# Changing a nanobody against a DUF2513 domain-containing protein

The target is a DUF2513 domain-containing protein from Comamonadaceae.

Target sequence: MKRDWDTMRSVLLEVESMTREKAFNFEYRAPIASDDPEAIRAVHAFMLEDHGYLKGIRAPTNGDDALLSPELTMAGADLLDSIRSQTVWDKMKEVAKARGVAIGFDSLAGLGKIAIAALLEN

Starting nanobody, numbered sequentially along its chain: EVQLVESGGGLVQPGGSLRLSCAASGFTFSDYDMSWVRQAPGKGLEWIGRISTSSNTGYNPSLQSLVTISRDNSKNTLYLQMNSLRAEDTATYYCARLGTLSDSIVYWGQGTTVTVSS

Predicted starting complex, target first:
């Protein structure tokens, strides 16, 4: 599965928007090999959890995977704070393209700082 | 109204066995995957396992040798068999009705408490 950073940002925003009650009663779920948009979205939630940006209850089987009761970690909240603005996020993508740098977990914080600095010069 | 009611908890000696039940109502039981989750005092939720609509199971690897999940769709009941219980298995045990691809809502029972103590 190819990473889609717009989808990862959207998942972080979705989890942040939930009340504690809604999040507790929520799951991301993906059958193995499903191309359904909701399954693809859930796989991105699993990637975020694997990298420490989300937490919750992982409930895999042989046939599919799930993340129950998702919450942002402190790292996830900090990342989202740097990219929540659509203007900042669009600038980060522009900077990454101009510099030939792939967007990834290791580059996001640095790109965010560069993007904010560039926007403030105007 | 979706309802899940756990039962069968209580005091059990170390090394003992216990079967928990979860009675389901207010939905078509055979259409939903089900799960067991537990919470020891002062700790977070720990996934035990889940069972599909076709009775395929998946378990937390750390518990796999100690637990068995089954379902009886004719009785709308989910079961958890636990063997060789230890003090660290003291917890509140919850059943859950998992969502579907089109409905991400999970429903939880109120829990049944198991105490493993000599």
């Amino acid at each position: 599965m190819k990473r889609d950073w717009d989808t990862m940002r959207s998942v972080l925003l979705e989890v942040e928007s939930m009340t504690r009650e809604k999040a507790f009663n929520f799951e991301y779920r993906a059958p193995i090999a499903s191309d359904d948009p909701e399954a693809i979205r859930a796989v991105h939630a699993f990637m975020l959890e694997d990298h420490g940006y989300l937490k919750g209850i992982r409930a895999p089987t042989n046939g599919d995977d799930a993340l129950l009761s998702p919450e942002l970690t402190m790292a996830g909240a900090d990342l989202l704070d740097s990219i929540r603005s659509q203007t900042v996020w669009d600038k980060m993508k522009e900077v990454a393209k101009a510099r030939g740098v792939a967007i990834g977990f290791d580059s996001l914080a640095g790109l965010g700082k560069i993007a904010i600095a560039a926007l403030l010069e105007n | 109204e979706v309802q899940l009611v756990e039962s069968g908890g209580g005091l059990v000696q170390p090394g003992g066995s216990l079967r928990l039940s979860c009675a389901a109502s207010g939905f078509t039981f055979s259409d939903y995957d089900m799960s067991w989750v537990r919470q020891a005092p002062g700790k977070g939720l720990e996934w035990i396992g889940r069972i599909s609509t076709s009775s395929n199971t998946g378990y937390n690897p750390s518990l796999q040798s100690l637990v068995t999940i089954s379902r009886d769709n004719s009785k709308n009941t989910l079961y958890l068999q636990m063997n060789s219980l230890r003090a660290e298995d003291t917890a509140t045990y919850y059943c859950a009705r998992l969502g579907t691809l089109s409905d991400s809502i999970v429903y939880w029972g109120q829990g049944t408490t198991v105490t493993v103590s000599s």

Every structure and outcome here is a model's prediction, and none has been checked by experiment.

## Design 1: Arg50 to Asp

Would you expect Arg50 to Asp, in CDR2, to loosen this binder's hold on the target?

Result: Yes, the predicted hold loosens. Arg50 forms a salt bridge with target Asp64, hydrogen-bonds to the Ala59 backbone and rests against Ala59 and Thr61. Aspartate keeps only the Thr61 contact, and binder Asp33 also loses its salt bridge to target Arg29. A short acid apparently lacks the reach and charge needed here, so Arg50 stays.

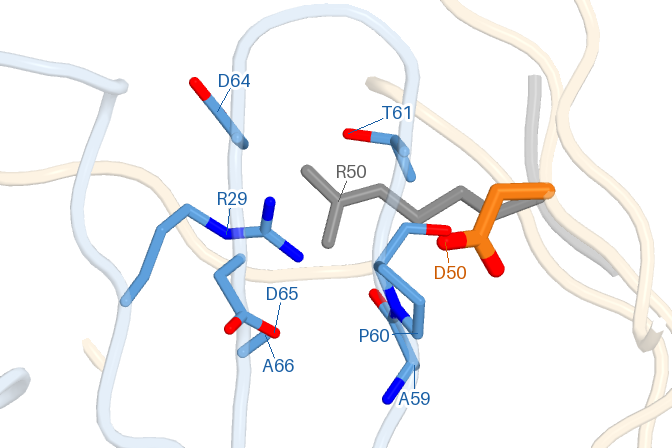
Arg50 to Asp, with the old side chain gray, the new one orange and target residues, including Arg29, Ala59, Thr61 and Asp64, blue. Throughout, dashed lines are the polar contacts of just the one model drawn; the text goes by what most predictions agree on, which may be fewer bonds.

## Design 2: Gly58 to Arg, Gly99 to Phe, Ser104 to Gly, Val106 to Lys

True or false: compared with the starting design, these four changes alter binding very little.

Result: False; predicted binding deteriorates sharply. In the starting CDR3, Gly99 hydrogen-bonds through its backbone to target Glu27 and Arg29, while Ser104 and Val106 pair with the backbone of target Glu27 and Asn25. The variant cannot be placed reliably on the target, so no single change can be blamed. All four are dropped.

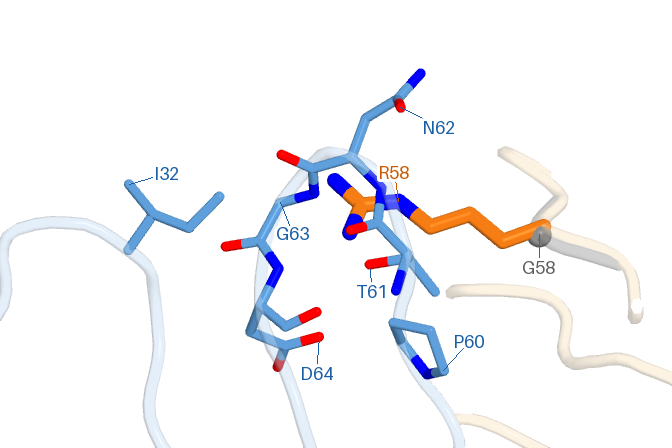
Gly58 to Arg, overlaid on the earlier design's pose near target Pro60, Thr61 and Asp64.

## Design 3: Thr100 to Tyr

How would you categorise Thr100 to Tyr, in CDR3: affinity-enhancing, affinity-reducing or affinity-neutral?

Result: Affinity-reducing, by prediction. Thr100 only grazes target Glu27 and Arg29, yet with tyrosine the binding arrangement becomes uncertain. The ring may be too bulky for this loop, though there are no dependable contacts to confirm that. Threonine remains.

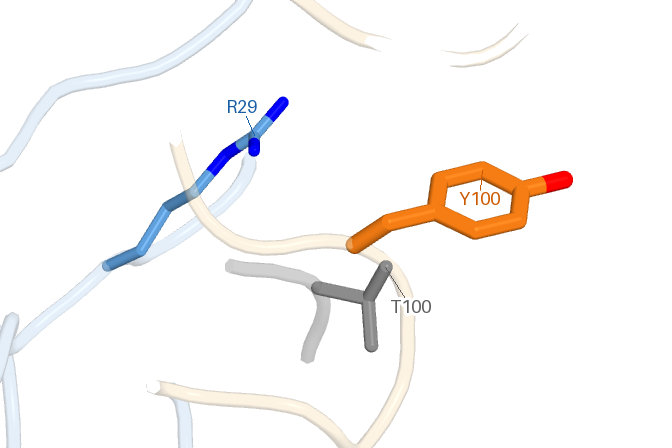
Thr100 to Tyr beside target Arg29.

## Design 4: Ser104 to His

Is Ser104 to His, in CDR3, predicted to strengthen or weaken binding?

Result: It is predicted to strengthen it. Histidine preserves serine's packing against target Phe26 and its hydrogen bonds to the Glu27 backbone, and adds a hydrogen bond to target Glu38. Reaching that acid with a longer polar side chain probably explains the gain, although binder Leu101 loses contact with target Pro31. His104 is carried forward.

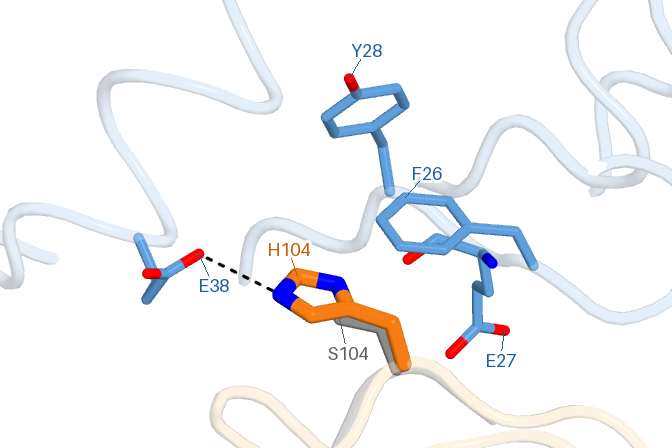
Ser104 to His with target Phe26, Glu27, Tyr28 and Glu38.

## Design 5: Leu101 to Ile

Does the variant with Leu101 to Ile, in CDR3, bind more tightly than the best design so far?

Result: No, modelled binding is essentially unchanged. Leucine lies against target Asp36, Glu38 and Ala39, and isoleucine meets these plus Pro31. The two equally sized hydrophobic side chains seem to cover this patch about equally well. The change is not adopted here.

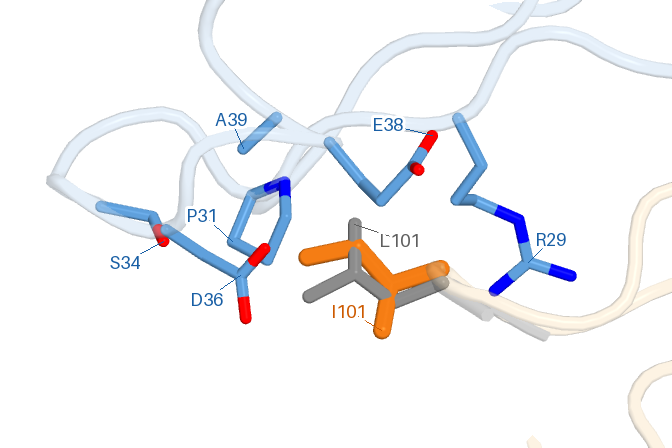
Leu101 to Ile among target Pro31, Asp36, Glu38 and Ala39.

## Design 6: Ser52 to Asp, Leu101 to Ile, Ile105 to Thr, Val106 to Leu

Do these four changes together bring a gain of affinity?

Result: Yes, predicted affinity improves. Leu106 keeps valine's backbone bond to target Asn25 and extends its packing from Asn25 and Glu27 to Phe26 and Leu68. Binder Ile101 trades target Ala39 for Pro31. Binder position 52 still makes no lasting contact, and position 105 still only brushes target Asn25.

Elsewhere, binder Thr100 gains a backbone hydrogen bond to target Glu27, while binder Trp108 leaves target Leu68. Fuller hydrophobic packing by Leu106 is a plausible cause, but this design does not isolate it. All four changes are carried forward.

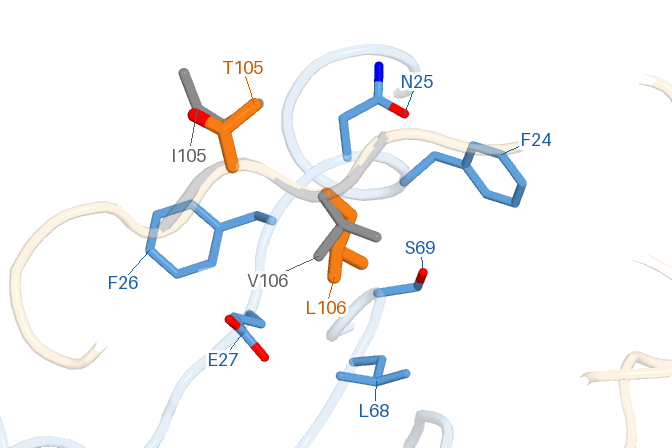
Val106 to Leu and Ile105 to Thr near target Asn25, Phe26, Glu27 and Leu68.

## Design 7: Gly58 to Asn

Would you expect Gly58 to Asn, in CDR2, to loosen the binder's hold?

Result: No, the computed hold is about the same. Glycine hardly meets target Pro60 and Thr61, whereas asparagine lies against both and hydrogen-bonds to the Pro60 backbone. Meanwhile binder Thr100 loses its bond to target Glu27, which may offset the new contacts. Gly58 stays.

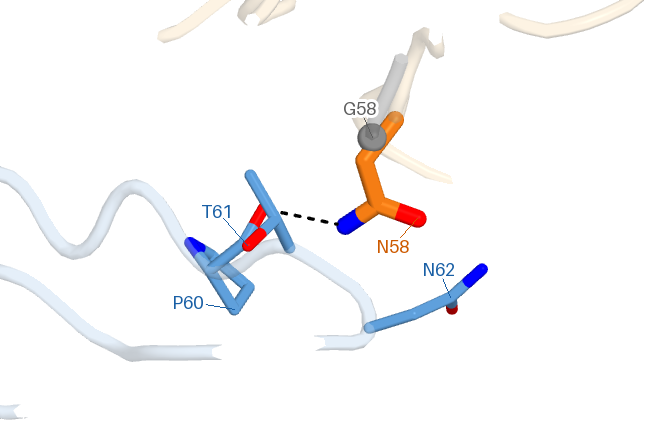
Gly58 to Asn beside target Pro60, Thr61 and Asn62.

## Design 8: Leu98 to Trp

True or false: compared with the best design so far, Leu98 to Trp, in CDR3, changes binding very little.

Result: False; predicted binding deteriorates greatly. Leucine touches just target Leu68, while tryptophan also reaches Glu27, Arg29, Ala59 and Ala66. However, binder Trp47 comes away from target Ile57, and binder Arg50 and Thr100 lose their hydrogen bonds to target Ala59 and Glu27. Although Trp47 and Arg50 find new contacts with target Thr61, the large ring seems to push its neighbours out of better positions. Leu98 is retained.

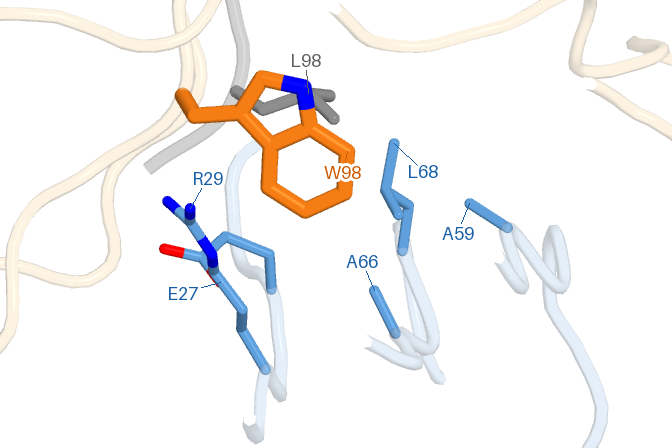
Leu98 to Trp among target Glu27, Arg29, Ala59, Ala66 and Leu68.

## Design 9: Ile101 to Leu, His104 to Gly, Thr105 to Arg, Leu106 to Val

Is this set of CDR3 changes affinity-enhancing, affinity-reducing or affinity-neutral?

Result: Strongly affinity-reducing, as modelled. Gly104 keeps the backbone pairing with target Glu27 but loses histidine's side-chain contacts, including those with Phe26 and Glu38. Val106 gives up target Leu68, and Leu101 exchanges target Glu38 for Ala39. Arg105 gains a salt bridge to target Glu21, while binder Arg50 switches from target Asp64 to Glu27. The losses probably outweigh the new salt bridges, though their shares cannot be separated. The set is discarded.

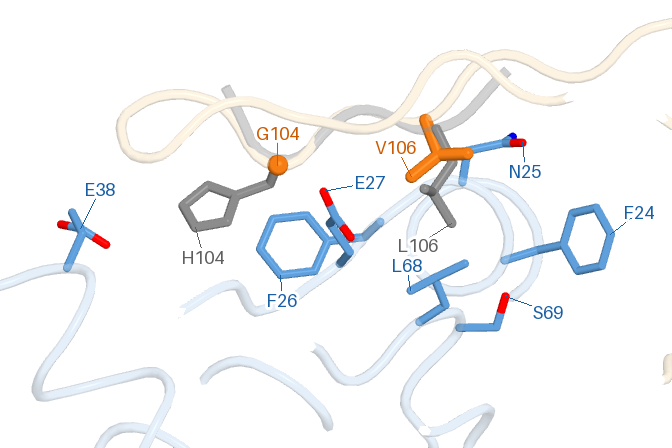
Leu106 to Val and His104 to Gly with target Phe26, Glu27, Glu38 and Leu68.

## Design 10: Met34 to Phe

Is Met34 to Phe, in CDR1, predicted to strengthen or weaken binding?

Result: The prediction is stronger binding. Neither side chain touches the target consistently, so direct contacts do not explain it. Neighbouring binder Asp33 no longer sits close to the like charge of target Asp64, which hints at a small adjustment of the loop but does not establish the cause. Phe34 is carried forward.

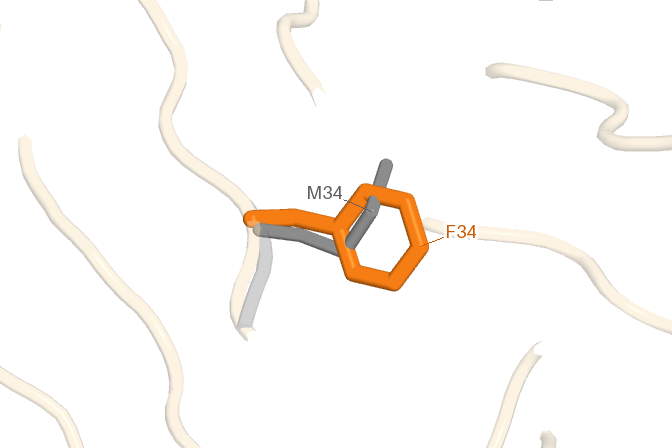
Met34 to Phe, with no target residue near enough to draw.

## Design 11: Ser35 to Tyr, Arg50 to Leu, Ile101 to Leu, Leu106 to Val

With these four changes, does the nanobody bind more tightly than the best design so far?

Result: No; predicted binding is far weaker. In CDR1, Tyr35 goes beyond serine's faint contact, hydrogen-bonding to the backbone of target Ala59 and packing against Ala59 and Leu68. Leu50, however, loses target Ala59 and the Asp64 salt bridge. Val106 loses target Phe26, while Leu101 keeps the same partners. Removing Arg50 is a likely contributor, since replacing it alone also hurts. None of these changes is kept.

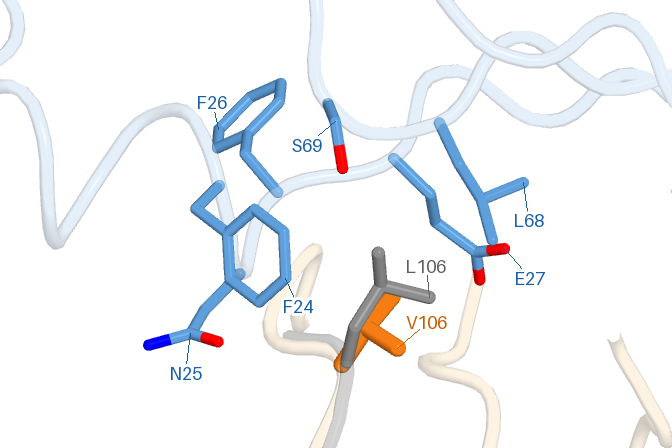
Leu106 to Val near target Asn25, Phe26, Glu27 and Leu68.

## Design 12: Leu98 to Lys

Is Leu98 to Lys a gain-of-affinity substitution?

Result: No, it reduces computed affinity. Lysine forms a salt bridge with target Glu27, but abandons Leu68 and lies against the positively charged Arg29. As with tryptophan here, binder Trp47 loses target Ile57 and binder Arg50 loses its bond to the target's Ala59 backbone. Both replacements suggest that a modest hydrophobic side chain fits better. Leucine stays.

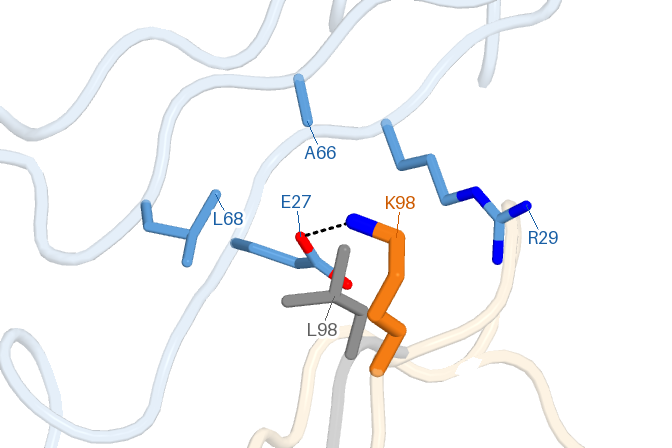
Leu98 to Lys with target Glu27, Arg29, Ala66 and Leu68.

## Design 13: Ser35 to Ala, Gly99 to Asp, His104 to Gln, Thr105 to Val

Would you expect this combination to loosen the binder's hold?

Result: Yes, the predicted hold loosens severely. No trustworthy arrangement of the complex emerges, so the new contacts are unknown. Binder Ser35 and Thr105 contribute little contact beforehand, whereas Gly99 and His104 both hydrogen-bond to target Glu27. Asp99 might repel that glutamate or strain the loop, but it is not tested alone. The combination is dropped.

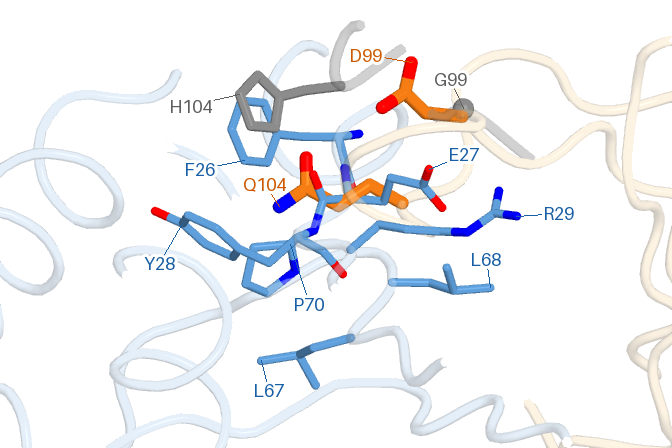
His104 to Gln and Gly99 to Asp, overlaid on the earlier design's pose near target Phe26, Glu27 and Arg29.

## Design 14: Asp33 to Glu, Arg50 to Trp, Gly99 to Tyr, Thr100 to Ile

True or false: these four changes leave binding close to that of the best design so far.

Result: False; modelled binding deteriorates drastically. The original residues supply salt bridges to target Arg29 and Asp64 and backbone hydrogen bonds to target Glu27 and Arg29. Added bulk may disrupt this polar network, but the variant's placement is too uncertain to show how. The original residues remain.

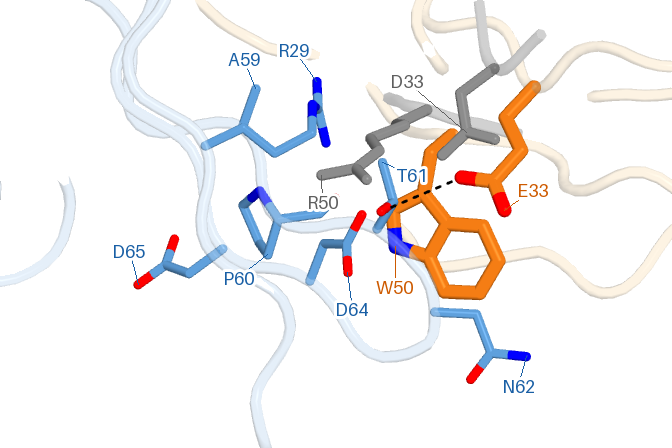
Arg50 to Trp and Asp33 to Glu with target Arg29, Ala59, Thr61 and Asp64.

## Design 15: Asp33 to Val

Where does Asp33 to Val, in CDR1, belong: affinity-enhancing, affinity-reducing or affinity-neutral?

Result: It is predicted to be strongly affinity-reducing. Aspartate makes a salt bridge with target Arg29, which uncharged valine scarcely reaches. A new hydrogen bond from binder Arg50 to target Thr61 does not compensate. Because this change comes alone, it is good evidence that the charge pair matters. Asp33 stays.

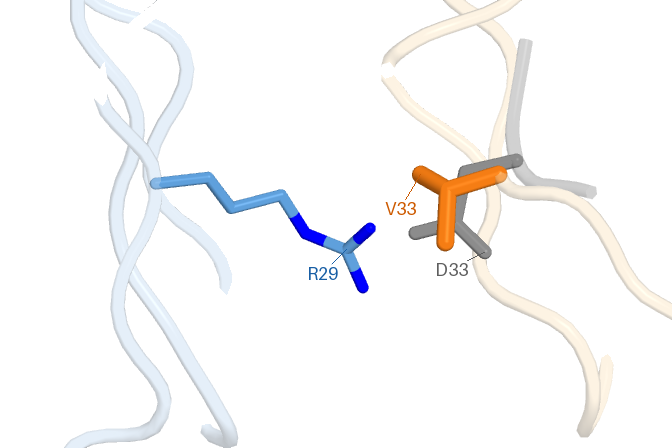
Asp33 to Val beside target Arg29.

## Design 16: Leu106 to Ile

Is Leu106 to Ile predicted to strengthen or weaken binding?

Result: Neither; predicted binding stays about the same. Isoleucine preserves the backbone bond to target Asn25 and the packing against Asn25, Phe26, Glu27 and Leu68, so either shape seems to fit. Binder Trp108 gains a hydrogen bond to target Asn25, and binder Asp33 again nears target Asp64, with no evident net effect. Leu106 is retained.

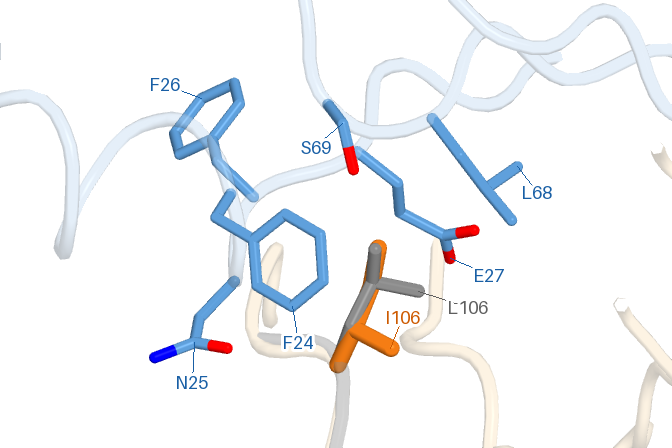
Leu106 to Ile among target Asn25, Phe26, Glu27 and Leu68.

## Design 17: Gly58 to Thr

Does the Gly58 to Thr variant bind more tightly than the best design so far?

Result: No, computed binding is essentially unchanged. Threonine settles against target Pro60 and Thr61, which glycine only skims. As with asparagine, extra contact with this target loop appears to add little. Gly58 remains.

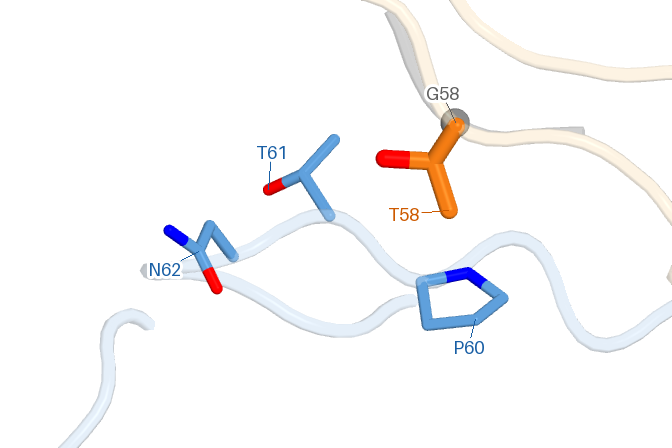
Gly58 to Thr beside target Pro60, Thr61 and Asn62.

## What this target wants from a binder

The best overall is Design 10, predicted to bind far better than the start, with a confidently modelled interface. It carries Met34 to Phe, Ser52 to Asp, Leu101 to Ile, Ser104 to His, Ile105 to Thr and Val106 to Leu.

Final sequence: EVQLVESGGGLVQPGGSLRLSCAASGFTFSDYDFSWVRQAPGKGLEWIGRIDTSSNTGYNPSLQSLVTISRDNSKNTLYLQMNSLRAEDTATYYCARLGTISDHTLYWGQGTTVTVSS

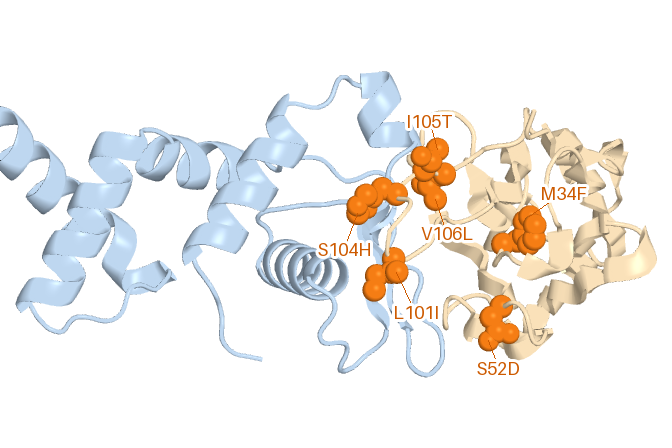
The final complex, with the target pale blue, the binder pale orange and side chains that differ from the start as orange spheres.

The predictions favour a CDR3 whose backbone, at positions 99, 100, 104 and 106, hydrogen-bonds along target Asn25, Glu27 and Arg29. Beside it they favour complementary charges: binder Asp33 for target Arg29, and binder Arg50 for target Asp64. The binder's framework residues Leu45, Trp47 and Trp108, never varied here, supply hydrophobic packing around target Phe24 and Ile57.

Histidine is favoured at binder position 104, where it reaches target Glu38, as is leucine at 98, against target Leu68. Either leucine or isoleucine serves at 101 and 106. Phenylalanine at 34 helps, apparently indirectly, and position 58 accepts glycine, asparagine or threonine.

The predictions argue against removing either salt bridge, or placing tryptophan or lysine at 98 or tyrosine at 100. Keeping Gly99 also looks prudent, although it is only ever replaced alongside other changes. New contacts do not reliably improve predicted binding, especially when they displace established ones.